# Designing a minibinder against bacterial oligoribonuclease

The starting design was a 66-residue helical minibinder modelled against bacterial oligoribonuclease, an enzyme that degrades very short RNAs. All structures and changes in binding described here were predicted by computer, not measured.

Target sequence: MRGEILWLDMEMTGLEPDVDRPLEVAAVATDWNFKTVAEFCAGIAQPAEVISPLLDANPFYKKFPKNKRSLLELCALARPLAEVERQLLDFAAAHFDTGQPLLLAGNSVHQDRRFIRQYFPRLERLLHYRMLDVSAWKVVFESKYGLKFAKKETHRAVDDIQESIAELKFYLKQVKTGKPVASPES

Starting binder: MFSDFRLFLRLVFQPGIRSKEEITREVEEFFAEVEEDLSPEEIAELKEMIREFAEEDGIEFEVLKS

Modelled complex:
Amino acid sequence: MRGEILWLDMEMTGLEPDVDRPLEVAAVATDWNFKTVAEFCAGIAQPAEVISPLLDANPFYKKFPKNKRSLLELCALARPLAEVERQLLDFAAAHFDTGQPLLLAGNSVHQDRRFIRQYFPRLERLLHYRMLDVSAWKVVFESKYGLKFAKKETHRAVDDIQESIAELKFYLKQVKTGKPVASPES
Amino acid sequence: MFSDFRLFLRLVFQPGIRSKEEITREVEEFFAEVEEDLSPEEIAELKEMIREFAEEDGIEFEVLKS
């Protein structure tokens, strides 16, 4: 089965790609019926000398120094950044027609895209300039209609993506229940 | 804080990296480090998070036995 939508979520040390680093990436390939074709997840190795001071800025790791040490050790066992990118490119080649730009999707996925541009530039070159951002739908449905999706807290990164997919499906279900209003005269 | 706990647990439970015995040790040492600084409500929340990971791997943790 061929993928049509590349869902992606990243865990980062913070929000600024020039300073912060990605620590985990997950991806899900779906079609336009939102059926899962394949899943990918990887922890990402980062240099201890870069990560250690970023962790020190987090009150959690100041309070729990054994946890800081454990996280640094876990990052040392993770895959190198270049290998994770190669595996993401292999995932795309296996499940998408890479002769066409890939549609990136997620929640607030413009933020993930800033990190993709910085740390996964070969993946960035495969992406369509448009994104399927569930957060835009959330803003409309919450603000205009008072409708909220009950997002489950999950433990795996790919399950967070499945919740984003479920959220979009929830909004799309609302659209199908109404009769279209005619467009204004062109 | 709880987003930090979740990231730690995701990395500990990465498939093919650690044996069940290693996962058990890491999670219980982690819990022992953090529990004395948590409220009873926070401890309950952390235990529920650990339980979610444990169910997938079929691991029984001493910290979840009550």
């Amino acid at each position: 089965m061929r993928g049509e939508i590349l869902w992606l979520d990243m865990e980062m040390t913070g929000l600024e790609p020039d300073v912060d680093r990605p620590l985990e990436v997950a991806a899900v390939a779906t079609d336009w019926n939102f059926k899962t074709v394949a899943e990918f997840c990887a922890g990402i190795a980062q240099p201890a000398e870069v990560i250690s001071p970023l962790l020190d800025a987090n009150p959690f790791y100041k309070k729990f120094p054994k946890n800081k040490r454990s996280l640094l050790e876990l990052c040392a066992l993770a895959r190198p950044l270049a290998e994770v990118e190669r595996q993401l490119l292999d995932f795309a080649a296996a499940h998408f027609d890479t002769g066409q730009p890939l549609l990136l999707a997620g929640n607030s996925v413009h933020q993930d895209r800033r990190f993709i541009r910085q740390y996964f530039p070969r993946l960035e070159r495969l992406l369509h300039y448009r994104m399927l951002d569930v957060s835009a739908w959330k803003v409309v449905f919450e603000s205009k209609y008072g409708l909220k999706f009950a997002k489950k807290e999950t433990h795996r990164a790919v399950d967070d993506i499945q919740e984003s997919i479920a959220e979009l499906k929830f909004y799309l279900k609302q659209v199908k229940t109404g009769k279209p209003v005619a467009s204004p005269e062109s | 804080m709880f987003s930090d706990f979740r990231l730690f647990l995701r990395l500990v439970f990465q498939p093919g990296i650690r044996s069940k015995e290693e996962i058990t040790r890491e999670v219980e040492e982690f819990f022992a480090e953090v529990e004395e600084d948590l409220s009873p409500e926070e401890i309950a929340e952390l235990k529920e998070m650990i339980r979610e990971f444990a169910e997938e791997d079929g691991i029984e943790f001493e910290v979840l036995k009550s």

The binder's first helix lay across the site. Its Phe5 rested on target Phe60, while Phe8, Leu11 and Val12 gathered around target Leu74 and Arg10 formed salt bridges with target Glu11, Glu24 and Asp160. The second helix faced the target's Lys63 to Asn67 stretch, and the third met a target loop carrying His155 and Arg156.

## 1. Asp4Ser

Asp4, in the binder's first helix, hydrogen-bonded to target Asn58 and lay against Phe60. With serine in its place, the modelled interface improved, and this design became the current lead.

Ser4 kept both contacts and also touched target Tyr61. Elsewhere, binder Arg6, Arg10 and Phe30 gained packing on target His155, Arg156 and Phe60, respectively, while Phe8 left target Ser70 and Glu56 lost its hydrogen bond to His155. A small, neutral hydroxyl probably sits more comfortably beside aromatic rings than a carboxylate does.

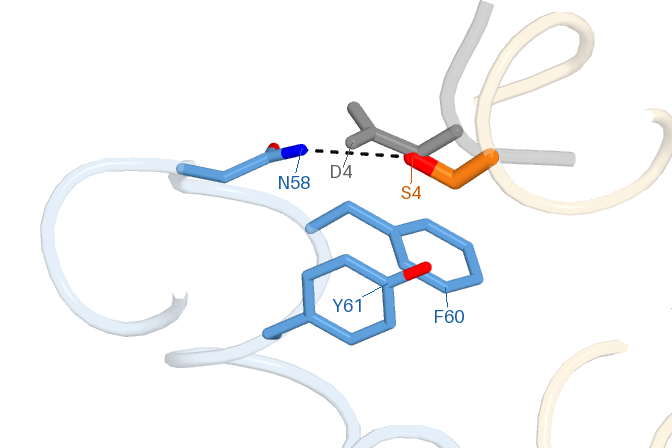
Asp4Ser with target Asn58, Phe60 and Tyr61, showing the old side chain in gray, the new one in orange and target residues in blue. Only one of the repeated predictions is pictured each time, with dashes for its possible hydrogen bonds; the text goes by what most predictions agree on, which may be fewer bonds.

## 2. Met1Phe

Met1, at the binder's N-terminus, packed against target Phe60. Changing it to phenylalanine made the modelled interface deteriorate, so the current lead stood.

The new ring still touched Phe60, and the contacts alone do not explain the loss. Flexible methionine may simply adapt to this surface better.

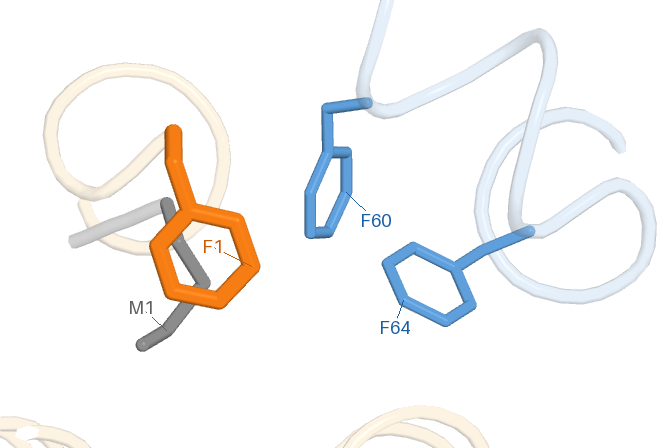
Met1Phe beside target Phe60 and Phe64.

## 3. Glu33Asp

From the binder's second helix, Glu33 packed on target Phe64 and Lys66 and hydrogen-bonded to Asn67 and to the backbone of Lys66 and Asn67. Shortening it to aspartate left the modelled interface essentially unchanged, and the mutation was not adopted.

Asp33 retained only the packing on Lys66. The hydrogen bonds therefore seemed dispensable, perhaps because a negative charge remained near that lysine.

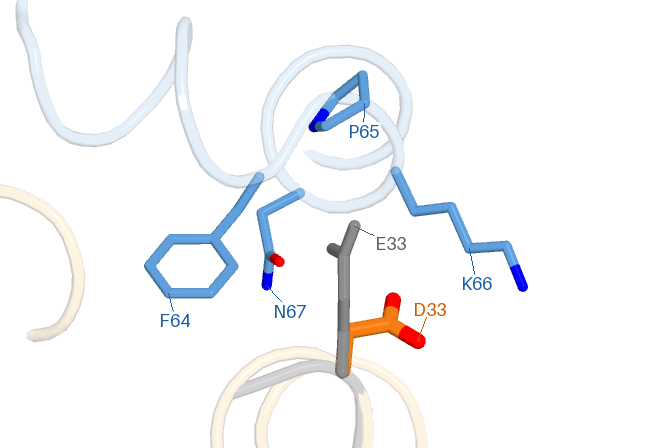
Glu33Asp with target Phe64, Pro65, Lys66 and Asn67.

## 4. Arg10Tyr

In the current lead, Arg10 of the first helix formed salt bridges with target Glu24 and Asp160, hydrogen-bonded to the His155 backbone, and packed on Glu24, Arg156 and Ala157. Tyrosine here caused a large deterioration of the modelled interface and was discarded.

The binder could no longer be placed reliably. A neutral ring cannot pair with carboxylates, which probably left the target's acidic pocket without a counter-charge.

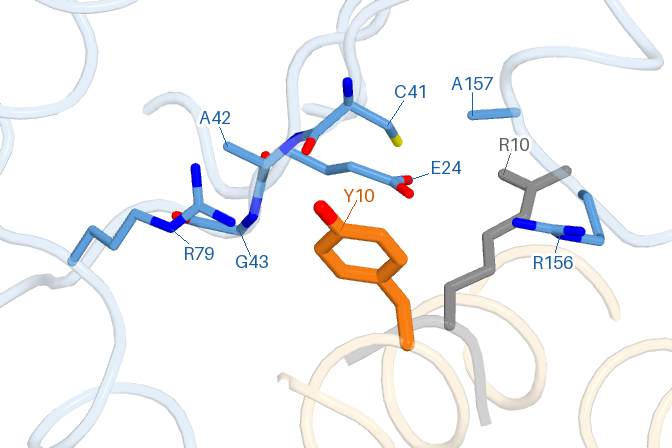
Arg10Tyr among target residues including Glu24, Arg156 and Ala157.

## 5. Arg10Gln

Glutamine next replaced the arginine that bridged target Glu24 and Asp160. The modelled interface deteriorated sharply, and the current lead kept Arg10.

No dependable binding arrangement emerged. Glutamine can donate hydrogen bonds but is shorter and uncharged, suggesting that polarity alone does not satisfy this pocket.

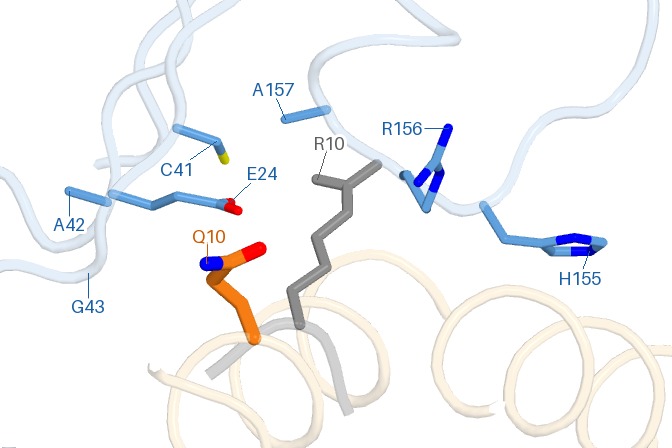
Arg10Gln near target Glu24, His155, Arg156 and Ala157.

## 6. Met49Leu

Met49, in the binder's third helix, rested on target His155 in the current lead. The modelled interface deteriorated when it became leucine, and methionine stayed.

The binder's position was now uncertain. Leucine is similarly hydrophobic, but its shorter, branched chain may not reach or mould to the histidine ring as well.

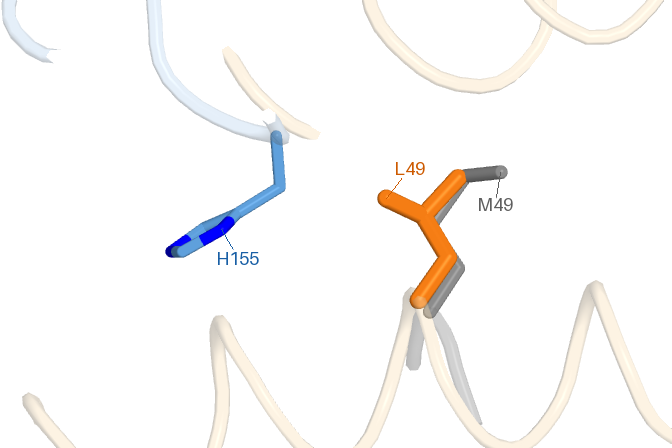
Met49Leu next to target His155.

## 7. Phe53Arg

One helical turn further along, binder Phe53 packed against target His155 and Arg156. Introducing arginine made the modelled interface deteriorate severely, and the design was set aside.

The prediction gave no trustworthy placement. The mutation removed an aromatic surface and put a positive charge near target Arg156, and both probably counted against it.

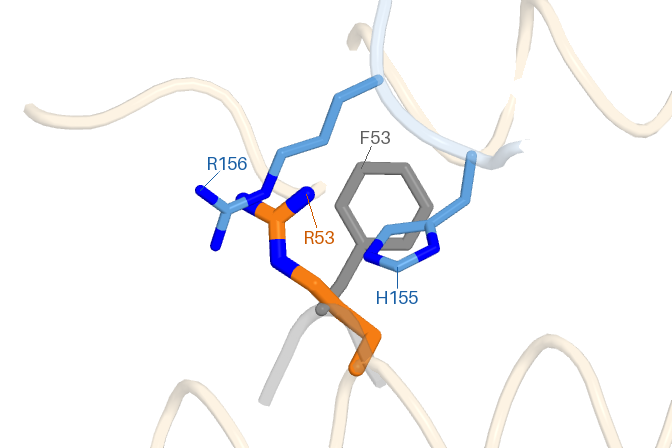
Phe53Arg with target His155 and Arg156.

## 8. Phe53Ser

The same ring, lying on target His155 and Arg156, was exchanged for serine. This design also lost to the current lead: the modelled interface deteriorated, though less than with arginine.

Ser53 only grazed His155. Losing the ring's packing appears costly in itself, and arginine's charge may have added a further penalty.

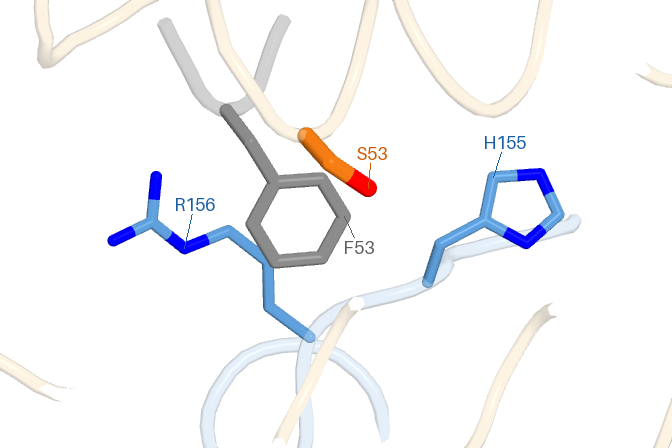
Phe53Ser beside target His155 and Arg156.

## 9. Asp37Leu

Asp37, in the binder's second helix, touched target Phe64. Substituting leucine led to a deterioration of the modelled interface, so aspartate was retained.

Although leucine might seem a natural partner for a phenyl ring, the binder had no well-defined position. Target Lys63 is also nearby and may make this spot better suited to an acid.

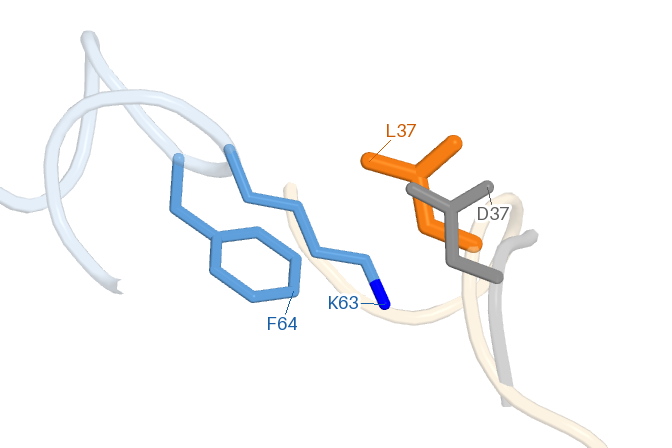
Asp37Leu near target Lys63 and Phe64.

## 10. Leu11Val

Binder Leu11, in the first helix, packed on target Leu74. With the smaller valine, the modelled interface deteriorated and the current lead held.

Val11 touched target Leu71 and Cys75 as well as Leu74. Binder Gln14 gained a hydrogen bond to the target's Leu23 backbone and packing on Gly43, binder Ile17 reached Ala78, and binder Glu26 no longer sat close to the like-charged target Glu73. These apparent gains do not account for the result. One possibility is that valine, which branches close to the backbone, suits a helix less well than leucine.

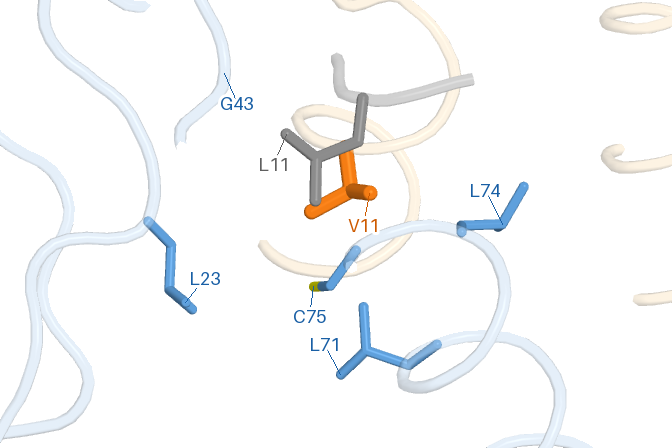
Leu11Val with target Leu23, Gly43, Leu71, Leu74 and Cys75.

## 11. Arg10Val

Valine was placed at binder position 10, where arginine paired with target Glu24 and Asp160. The modelled interface deteriorated, though less steeply than with tyrosine or glutamine, and the mutation was dropped.

Again the binder could not be positioned with confidence. The missing positive charge is the likely cause, but why valine cost less is unclear.

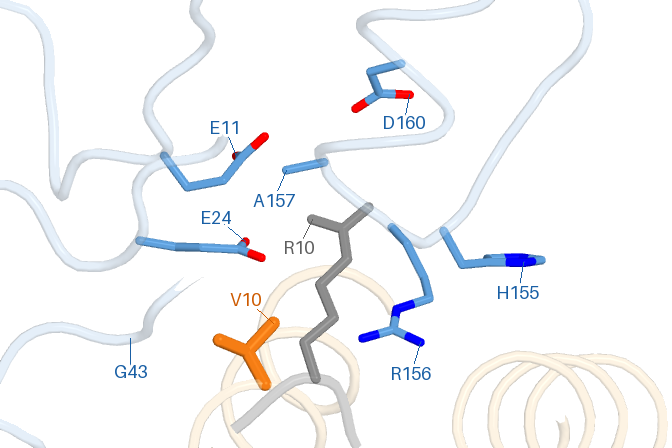
Arg10Val among target residues including Glu11, Glu24, His155 and Asp160.

## 12. Arg10Leu

Leucine then took over from Arg10, which both packed on target Glu24, Arg156 and Ala157 and made salt bridges there. The modelled interface deteriorated greatly, leaving the current lead in place.

No reliable arrangement was found. Leucine can mimic arginine's hydrocarbon stem but not its charged tip, which appears to be what this pocket needs.

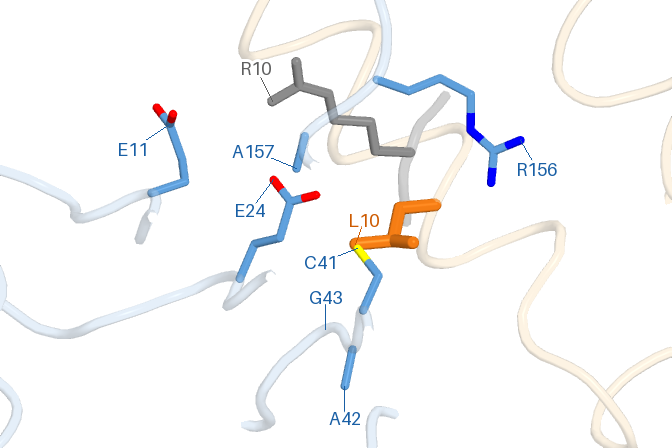
Arg10Leu near target Glu11, Glu24, Arg156 and Ala157.

## 13. Glu33Ile

Binder Glu33, which lay on target Phe64 and Lys66 and hydrogen-bonded around Asn67, was changed to isoleucine. A steep deterioration of the modelled interface followed, and glutamate was kept.

The binder's placement became unreliable. Since aspartate had been tolerated without those hydrogen bonds, the likelier problem was losing the charge and bringing a branched hydrophobe against a polar surface.

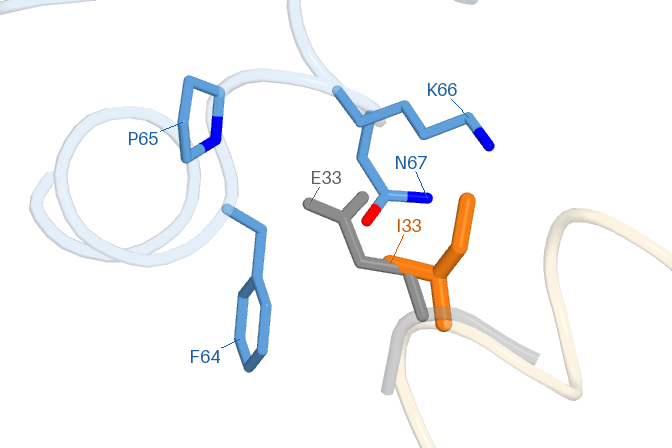
Glu33Ile with target Phe64, Pro65, Lys66 and Asn67.

## 14. Met1Arg

Arginine replaced the binder's terminal methionine, whose contact was target Phe60. The modelled interface deteriorated heavily, and the design went no further.

The prediction did not settle on a credible complex. Together with the phenylalanine result, this suggests that the spot prefers a side chain that is both flexible and nonpolar.

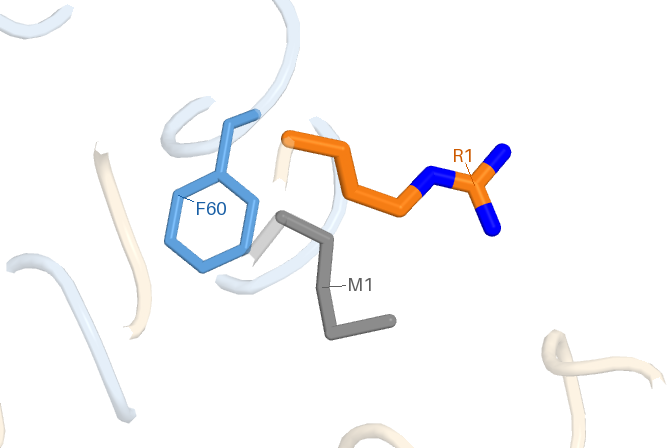
Met1Arg beside target Phe60.

## 15. Glu33Arg

This mutation reversed the charge of binder Glu33, which sat against target Phe64, Lys66 and Asn67. The current lead survived, as the modelled interface deteriorated by a wide margin.

How the binder would sit was left unresolved. Arginine would probably repel target Lys66, consistent with only acidic side chains having held up here.

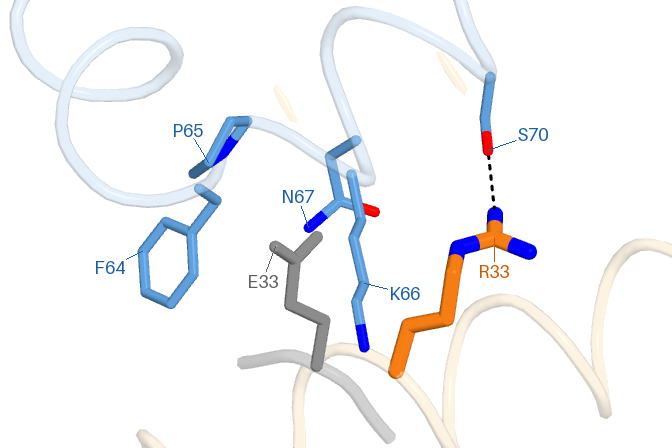
Glu33Arg near target Phe64, Lys66, Asn67 and Ser70.

## 16. Phe30Asn

Phe30, in the binder's second helix, packed on target Phe60, Asn67 and Ser70. With asparagine, the modelled interface improved greatly, and this design became the current lead.

Asn30 gave up Phe60 but still packed on Asn67, made a backbone hydrogen bond to it, and hydrogen-bonded to Ser70. Elsewhere, binder Arg6 gained a hydrogen bond to target His155, Phe8 returned to Ser70, and Asp57 formed a salt bridge with target Arg156. A compact amide probably matches this polar patch better than a bulky ring, and may have let the whole binder settle more closely.

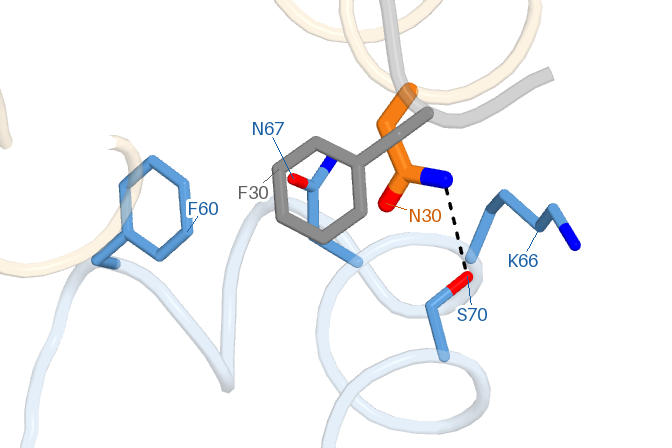
Phe30Asn with target Phe60, Lys66, Asn67 and Ser70.

## The best design

The best design carried Asp4Ser/Phe30Asn. Its modelled interface was greatly improved over the start and was predicted with confidence.

Final binder: MFSSFRLFLRLVFQPGIRSKEEITREVEENFAEVEEDLSPEEIAELKEMIREFAEEDGIEFEVLKS

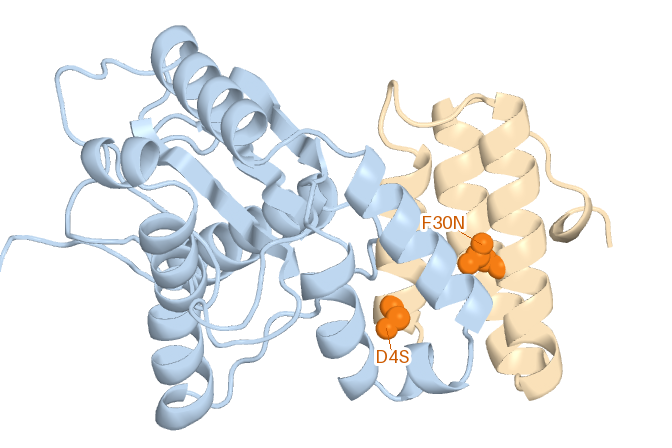
The whole final complex, with the target in pale blue, the binder in pale orange and the Asp4Ser/Phe30Asn side chains as orange spheres.

## What this target wants from a binder

The predictions favor arginine at binder position 10, paired with target Glu24 and Asp160; no neutral replacement tried could stand in for it. They also favor hydrophobic packing from Met1 on target Phe60, from Leu11 on Leu74, and from Met49 and Phe53 on the His155 loop. Shape seemed to matter, since even similar hydrophobes fell short at positions 1, 11 and 49.

Small, neutral hydrogen-bonding residues were preferred in two places: serine at binder position 4, beside target Asn58, Phe60 and Tyr61, and asparagine at position 30, facing Asn67 and Ser70. Near target Lys66 and Lys63, the predictions favor acids, with glutamate or aspartate at binder position 33 and aspartate at 37.

The changes to avoid, on these predictions, are removing the charge at binder position 10, placing arginine at 1, 33 or 53, trading the acids at 33 and 37 for hydrophobes, and stripping the ring from 53. Additional contacts did not by themselves make a better modelled interface.